# Nanobody substitutions against glucosamine 6-phosphate N-acetyltransferase

The target was glucosamine 6-phosphate N-acetyltransferase from Anaeramoeba flamelloides.

Target sequence: MEIELKWIDTEEPLFEQVKTHRWINLLQPLGMPFDYIEGPNDRHPNSFHLVALRDDKVVGSCSLISVEGSDRAKFYQMSVKKEFRGKGIGKKILLEVISTLKEKKKIKTKNKLFEKKINVLFCNGIQFAIRFYERLNFKKVGEMFVQGGYEHYKMEYDLNL

Starting nanobody, numbered sequentially: QVQLVESGGGLVQAGGSLRLSCAASGRTSSIFVIGWFRQAPGKEREIVGAINLDDNGTYYADSVRGRVTISRDYAQNTVYLQMNSLKPEDTAVYYCAAGKDNSWYLIREPKNYDYWGQGTQVTVSS

Folding the sequences together gives this model.
């Protein structure tokens, strides 16, 4: 079983599969509104989407936005297809994001290019995923907060360590 | 306790521009969204736009999309609403508001916001 990782933008047809993937594997199970399958960040000039593919089908995804006016990037809407969980795909996706940013590789999609130095990668980690991020050397920052009805902590990775 | 102070309102001719400011102070670490709302006489408050403070993502209501821009000054803890091509129907009291939940389906709702500024009047003449 081979997994291909690919950066895309929202103008590529594969992004429609990402939205369906988000709904089925992340948002609907958490009771989130359907409107959340695509948000304002997704089409931002500084946003990019990393997709895990098997046989040309999305089995995992994670989205990245460079925070304008800062040296920080946020990843969000991290999910793996239910049937493929426990096989290290989520780790593979997130390590690729870290590696790309740490090594200052260009992110190039069909329509966009990103080449900005990022010093901190972060997410708003839902409570039940905190240990997953900690095992990948993310650190919990600040106090618990509630978003969308779930407890979260900000999780940060210092890309210069 | 978070305090929000708007400034920059005033009288402007149709087609003109204004920049509103929202300065936040106090216990701001628990705030994740700043929304701009407006209320014309006899109308309910309505969303103009919002900024997600952790990623600077922005939302704009359809009635103003393309004419307004929300930006942020980190050093001064201030959010701006730049309004261009103003029309008489933009006449209203404009409020900034701060909320703890930046979920996109909640940012349009005034009830999502825990702290409100005093409002600043914008009047657009014909």
């Amino acid at each position: 079983m081979e997994i291909e990782l690919k950066w895309i933008d929202t103008e590529e047809p594969l992004f429609e599969q990402v939205k369906t993937h988000r709904w089925i594997n992340l948002l609907q199970p958490l009771g989130m509104p359907f409107d959340y399958i695509e948000g304002p960040n997704d089409r931002h000039p500084n946003s990019f989407h990393l997709v895990a593919l098997r046989d040309d089908k999305v089995v995992g995804s994670c989205s990245l936005i460079s925070v304008e006016g800062s040296d920080r990037a946020k990843f969000y809407q991290m999910s793996v297809k239910k049937e493929f969980r426990g096989k290290g795909i989520g780790k593979k996706i997130l390590l690729e994001v870290i590696s790309t940013l740490k090594e200052k590789k260009k992110i190039k999609t069909k329509n966009k290019l990103f080449e900005k130095k990022i010093n901190v990668l972060f997410c708003n980690g839902i409570q039940f995923a905190i240990r997953f991020y900690e095992r990948l050397n993310f650190k919990k920052v600040g106090e618990m907060f509630v978003q969308g009805g779930y407890e979260h902590y900000k999780m940060e990775y210092d890309l210069n360590l | 306790q978070v305090q929000l102070v708007e400034s920059g309102g005033g009288l402007v001719q149709a087609g003109g521009s204004l920049r509103l400011s929202c300065a936040a102070s106090g216990r701001t670490s628990s705030i994740f969204v700043i929304g701009w709302f407006r209320q014309a006489p006899g109308k309910e408050r309505e969303i103009v736009g919002a900024i997600n403070l952790d990623d600077n993502g922005t939302y704009y209501a359809d009635s103003v999309r393309g004419r307004v821009t929300i930006s942020r000054d980190y050093a001064q803890n201030t959010v701006y609403l730049q309004m261009n091509s103003l029309k008489p129907e933009d006449t209203a009291v404009y409020y900034c508001a701060a909320g703890k939940d930046n979920s996109w389906y909640l940012i349009r709702e005034p009830k999502n916001y825990d702290y409100w500024g005093q409002g600043t009047q914008v009047t657009v003449s014909s």

All structures and binding outcomes here were computed, not measured.

## The binder's CDR3 and CDR2 loops

The first trial, D101W in CDR3, gave a poorer predicted binder than the start. Asp101 had packed against the target's Gln147 and hydrogen-bonded to the Gly148 backbone, whereas tryptophan found no lasting partner. The binder's Asn102 also traded its hydrogen bond to Gln147 for one made through its backbone.

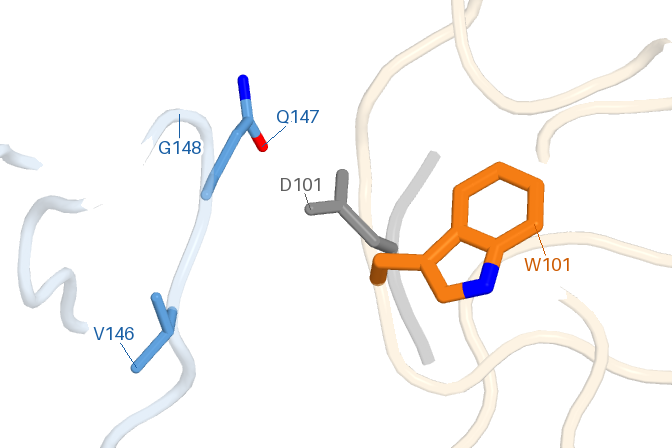
D101W beside the target's Val146, Gln147 and Gly148, with the old side chain gray, the new one orange and target residues blue. Dashes in these pictures mark polar contacts in a single prediction; the text goes by what most predictions agree on, which may be fewer bonds.

G57A in CDR2 produced a better predicted binder and became the running best. Glycine had only grazed the target's Asn41, and the added methyl group packed against it, probably filling a small gap. The binder's Asp55 also settled against the target's Ile65, although Arg108 in CDR3 lost its salt bridge to the target's Asp35.

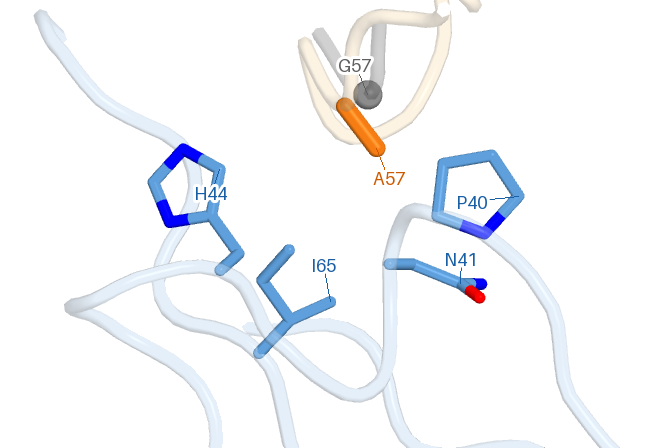
G57A with the target's Pro40, Asn41, His44 and Ile65.

## Around the target's Lys74 and Asn41

Combining D54E and N102D made a far poorer predicted binder than the running best. No reliable pose emerged. Asp54 had formed a salt bridge with the target's Lys74 and a hydrogen bond with Asn124, while the binder's Asn102 had bonded to Gln147. Glutamate may have been too long for that arrangement, but the substitutions were not separated.

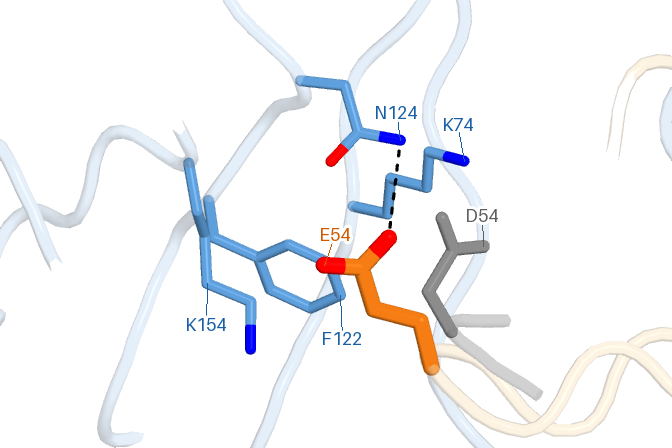
D54E with the target's Lys74, Phe122, Asn124 and Lys154.

F32V, D55N, S103A and Y105G together also yielded a much poorer predicted binder, which could not be placed with confidence. The set removed the aromatic rings that had lain against the target's Phe145, Pro33 and Tyr36, along with the charge that had paired with Lys74. Any of these losses could have contributed.

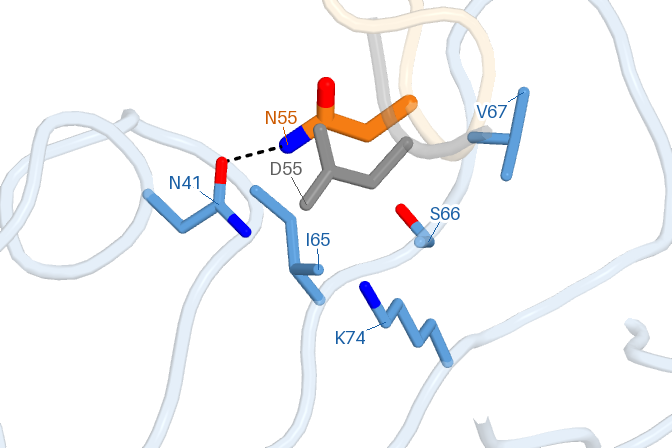
D55N with the target's Asn41, Ile65, Ser66, Val67 and Lys74.

With A57V, N102D, S103A and I107V, the design was a better predicted binder and became the running best. Branched Val57 reached the target's Pro40 and His44 as well as Asn41, and Ala103 packed on Tyr36, which serine had only brushed. Asp102 kept the hydrogen bond to Gln147, and position 107 still had no stable contact. The binder's Asp54 gained a salt bridge to Lys154, while its Asp55 let go of Asn41 and Lys74. Closer packing plausibly helped, though no substitution could be credited alone.

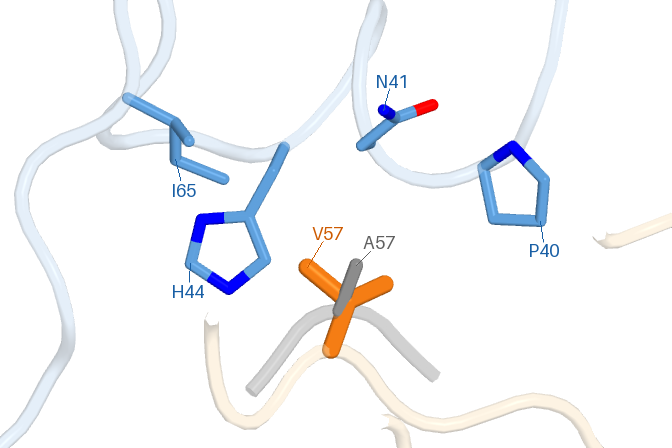
A57V with the target's Pro40, Asn41, His44 and Ile65.

The next trial, D54E, V57I, D101N and Y105F, was a far poorer predicted binder. The pose shifted: Glu54 lacked aspartate's bonds to the target's Lys74, Lys154 and Asn124, and Ile57 moved from the Pro40 patch to Ile65, Val67 and Lys74. Asn101 bonded to the backbone of Val146 instead of Gly148, and Phe105 left Pro33. Both designs containing Glu54 had now fared badly, suggesting that side-chain length mattered there as well as charge.

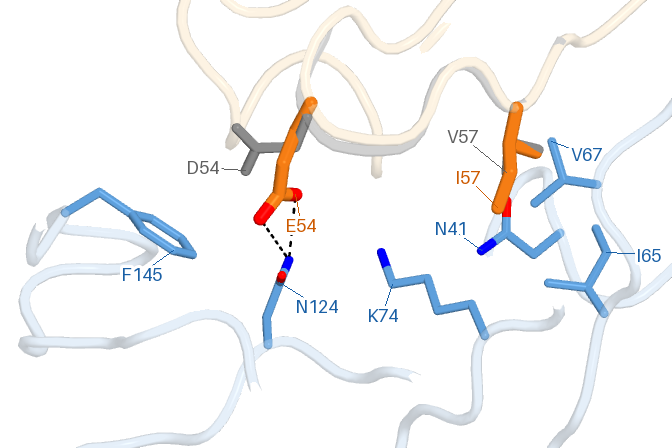
D54E and V57I near the target's Asn41, Ile65, Val67, Lys74, Asn124 and Phe145, with the old binder laid onto the new pose.

## The target's Phe145, Ile65 and Tyr36

Pairing F32Y with A103S led to a poorer predicted binder. Tyrosine packed on the target's Phe145 as phenylalanine had, but the more polar Ser103 gave up alanine's packing on Tyr36. The binder's Val57 also lost contact with His44. Looser packing was a possible cause.

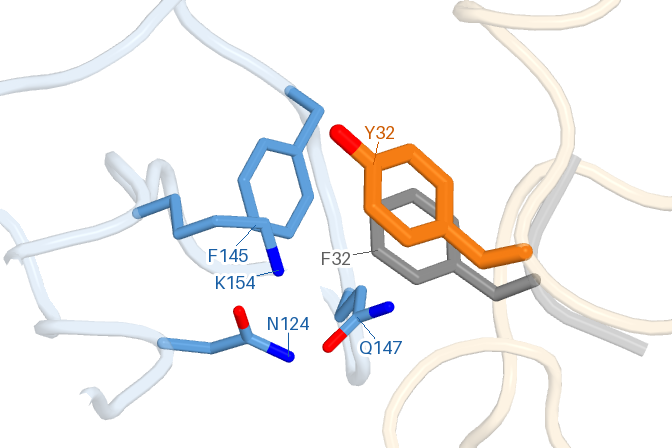
F32Y with the target's Asn124, Phe145, Gln147 and Lys154.

D55F alone made the running best a much poorer predicted binder, with no dependable pose. Asp55 had only been packing on the target's Ile65, so its contacts did not readily explain the size of the drop. The ring may have been too bulky, or a negative charge near the target's Lys74 may have mattered even without a salt bridge.

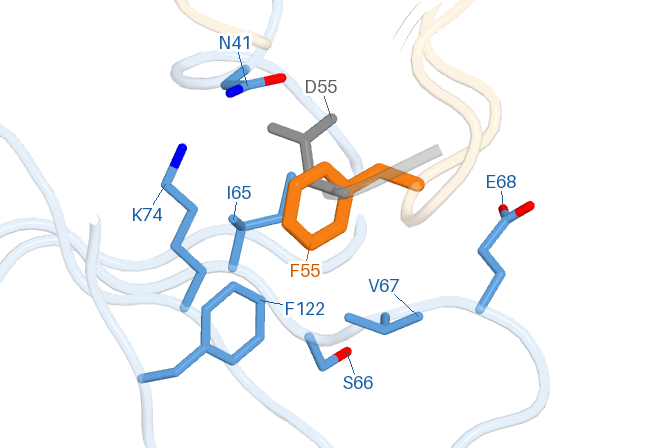
D55F with the target's Asn41, Ile65, Ser66, Val67, Glu68, Lys74 and Phe122.

N56A with A103R was about as good a predicted binder as the running best, which stayed in place. Ala56 could not make asparagine's hydrogen bond to the target's Glu68 backbone, while Arg103 still packed on Tyr36. Unless the effects cancelled, that bond was dispensable and position 103 had room for a long side chain.

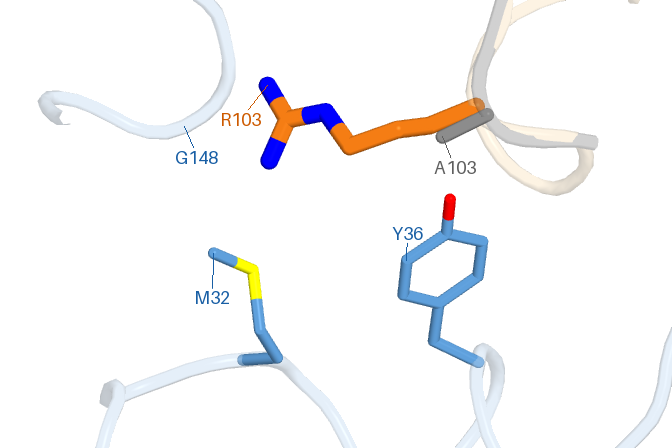
A103R with the target's Met32, Tyr36 and Gly148.

## The target strand from Phe145 to Gln147

F32Y and D101W together gave a better predicted binder, which was carried forward. Tyr32 stayed on the target's Phe145, and Trp101 now packed on Gln147, though without aspartate's bond to Gly148. The binder's Asp55 and Asp102 both gained salt bridges to Lys74. Each substitution had earlier appeared in a poorer design, so the surrounding residues evidently mattered. Tryptophan may have helped here because its neighbor was now an aspartate able to pair with the lysine.

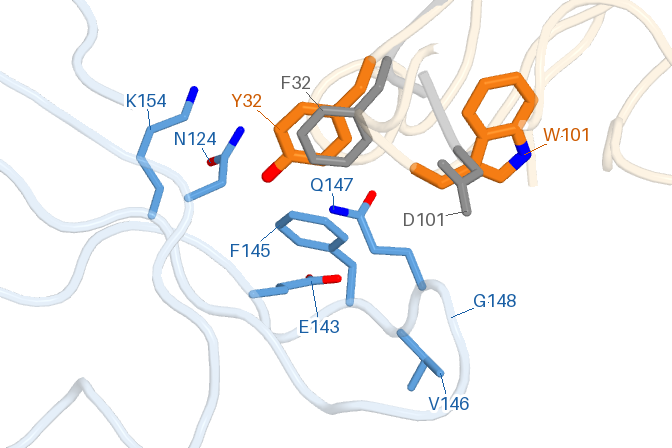
F32Y and D101W with the target's Asn124, Glu143, Phe145, Val146, Gln147, Gly148 and Lys154.

A far poorer predicted binder came from Y32M with D102F. Methionine still packed on the target's Phe145, but Phe102 made only glancing contact. Asp102 had paired with Lys74, hydrogen-bonded to Asn124, rested on Phe145 and bonded through its backbone to Gln147. A nonpolar ring probably suited this polar site badly. The binder's Arg27 also lost its salt bridge to Glu143.

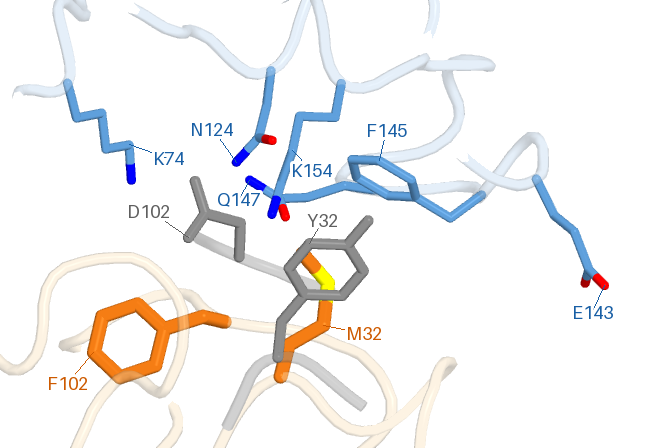
D102F and Y32M with the target's Lys74, Asn124, Glu143, Phe145, Gln147 and Lys154.

R27I, D54P, D55N and D102N likewise produced a much poorer predicted binder. No credible pose was found. The substitutions removed the charges that had paired with the target's Glu143, Lys74 and Lys154, and proline may also have strained CDR2. Their separate effects remained unknown.

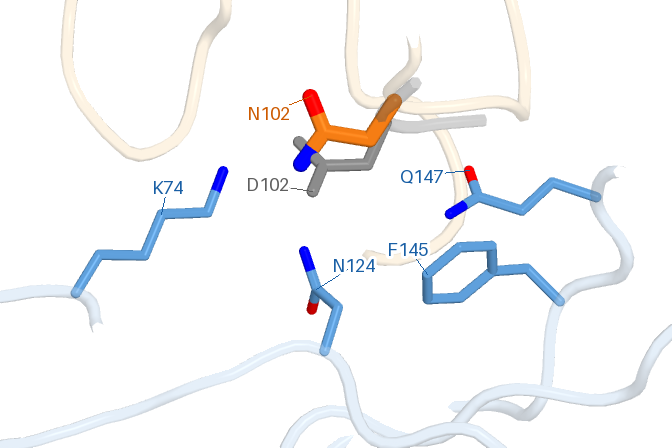
D102N near the target's Lys74, Asn124, Phe145 and Gln147, with the variant laid onto the earlier design's pose.

## The target's Glu68 loop and Gln147

The trial of N56Y and K100T returned a poorer predicted binder. Tyr56 packed on the target's Val67 instead of bonding to the Glu68 backbone, and position 100 remained marginal. The binder's Asp54 lost its Lys74 salt bridge and Val57 left His44. Since alanine had been tolerated at 56, disturbance of these neighbors seemed a likelier cause than the missing hydrogen bond.

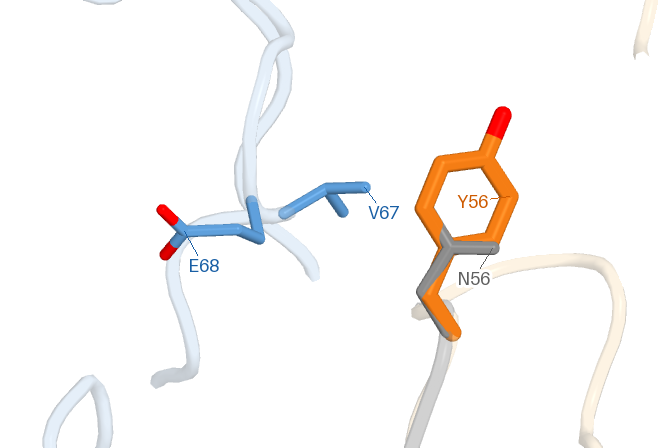
N56Y with the target's Val67 and Glu68.

With N56H, V57G, W101D and D102N, the nanobody was a far poorer predicted binder. His56 kept the bond to the target's Glu68, and Asp101 bonded to Gly148. However, Gly57 lost the packing on Pro40, Asn41 and His44, and neutral Asn102 held only Gln147. Weakening CDR2 and CDR3 together probably accounted for the drop.

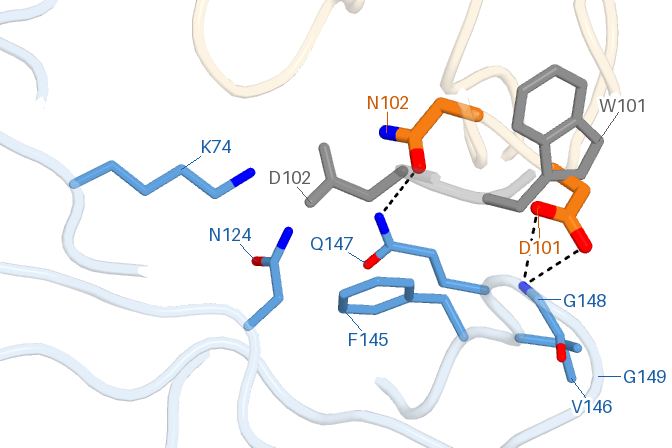
D102N and W101D with the target's Lys74, Asn124, Phe145, Val146, Gln147, Gly148 and Gly149.

W101D by itself was a poorer predicted binder than the running best. Aspartate packed on the target's Gln147 and recovered the Gly148 hydrogen bond, but the binder's Asp102 lost Lys74, Asn124 and Phe145. This isolated a benefit of tryptophan in this background, which apparently lay in positioning its neighbor.

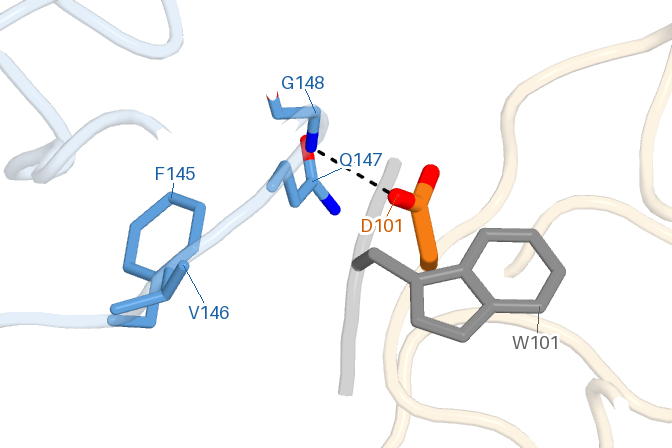
W101D with the target's Phe145, Val146, Gln147 and Gly148.

## The whole interface

The best design overall carried F32Y, G57V, D101W, N102D, S103A and I107V. It was a far better predicted binder than the start, with a confidently modelled interface.

Final sequence: QVQLVESGGGLVQAGGSLRLSCAASGRTSSIYVIGWFRQAPGKEREIVGAINLDDNVTYYADSVRGRVTISRDYAQNTVYLQMNSLKPEDTAVYYCAAGKWDAWYLVREPKNYDYWGQGTQVTVSS

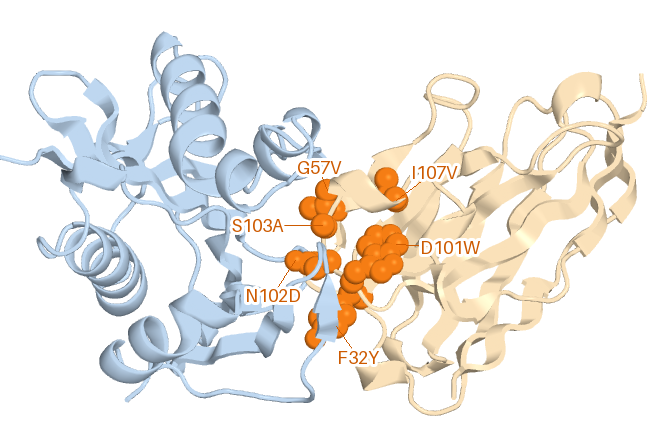
The final complex, with the target pale blue, the binder pale orange and side chains that differ from the start as orange spheres.

The predictions favored short acidic side chains at binder positions 54, 55 and 102, gathered around the target's Lys74, with Asp54 also reaching Lys154 and both Asp54 and Asp102 bonding to Asn124. Tryptophan at 101 was favored in the background containing Asp102, but not in the starting one.

Around that polar center, the preferred designs had a small hydrophobic residue at 57 against the target's Pro40, Asn41 and His44, an aromatic at 32 on Phe145, and a residue at 103 that packed on Tyr36. The binder's Trp104 and Tyr105 covered Pro40 and the Met32, Pro33 and Tyr36 patch, and its Arg27 paired with Glu143.

The predictions disfavored phenylalanine at 55 and glycine at 57. On the weaker evidence of combined substitutions, they also argued against lengthening Asp54, neutralizing the aspartates, or placing a large ring at 102.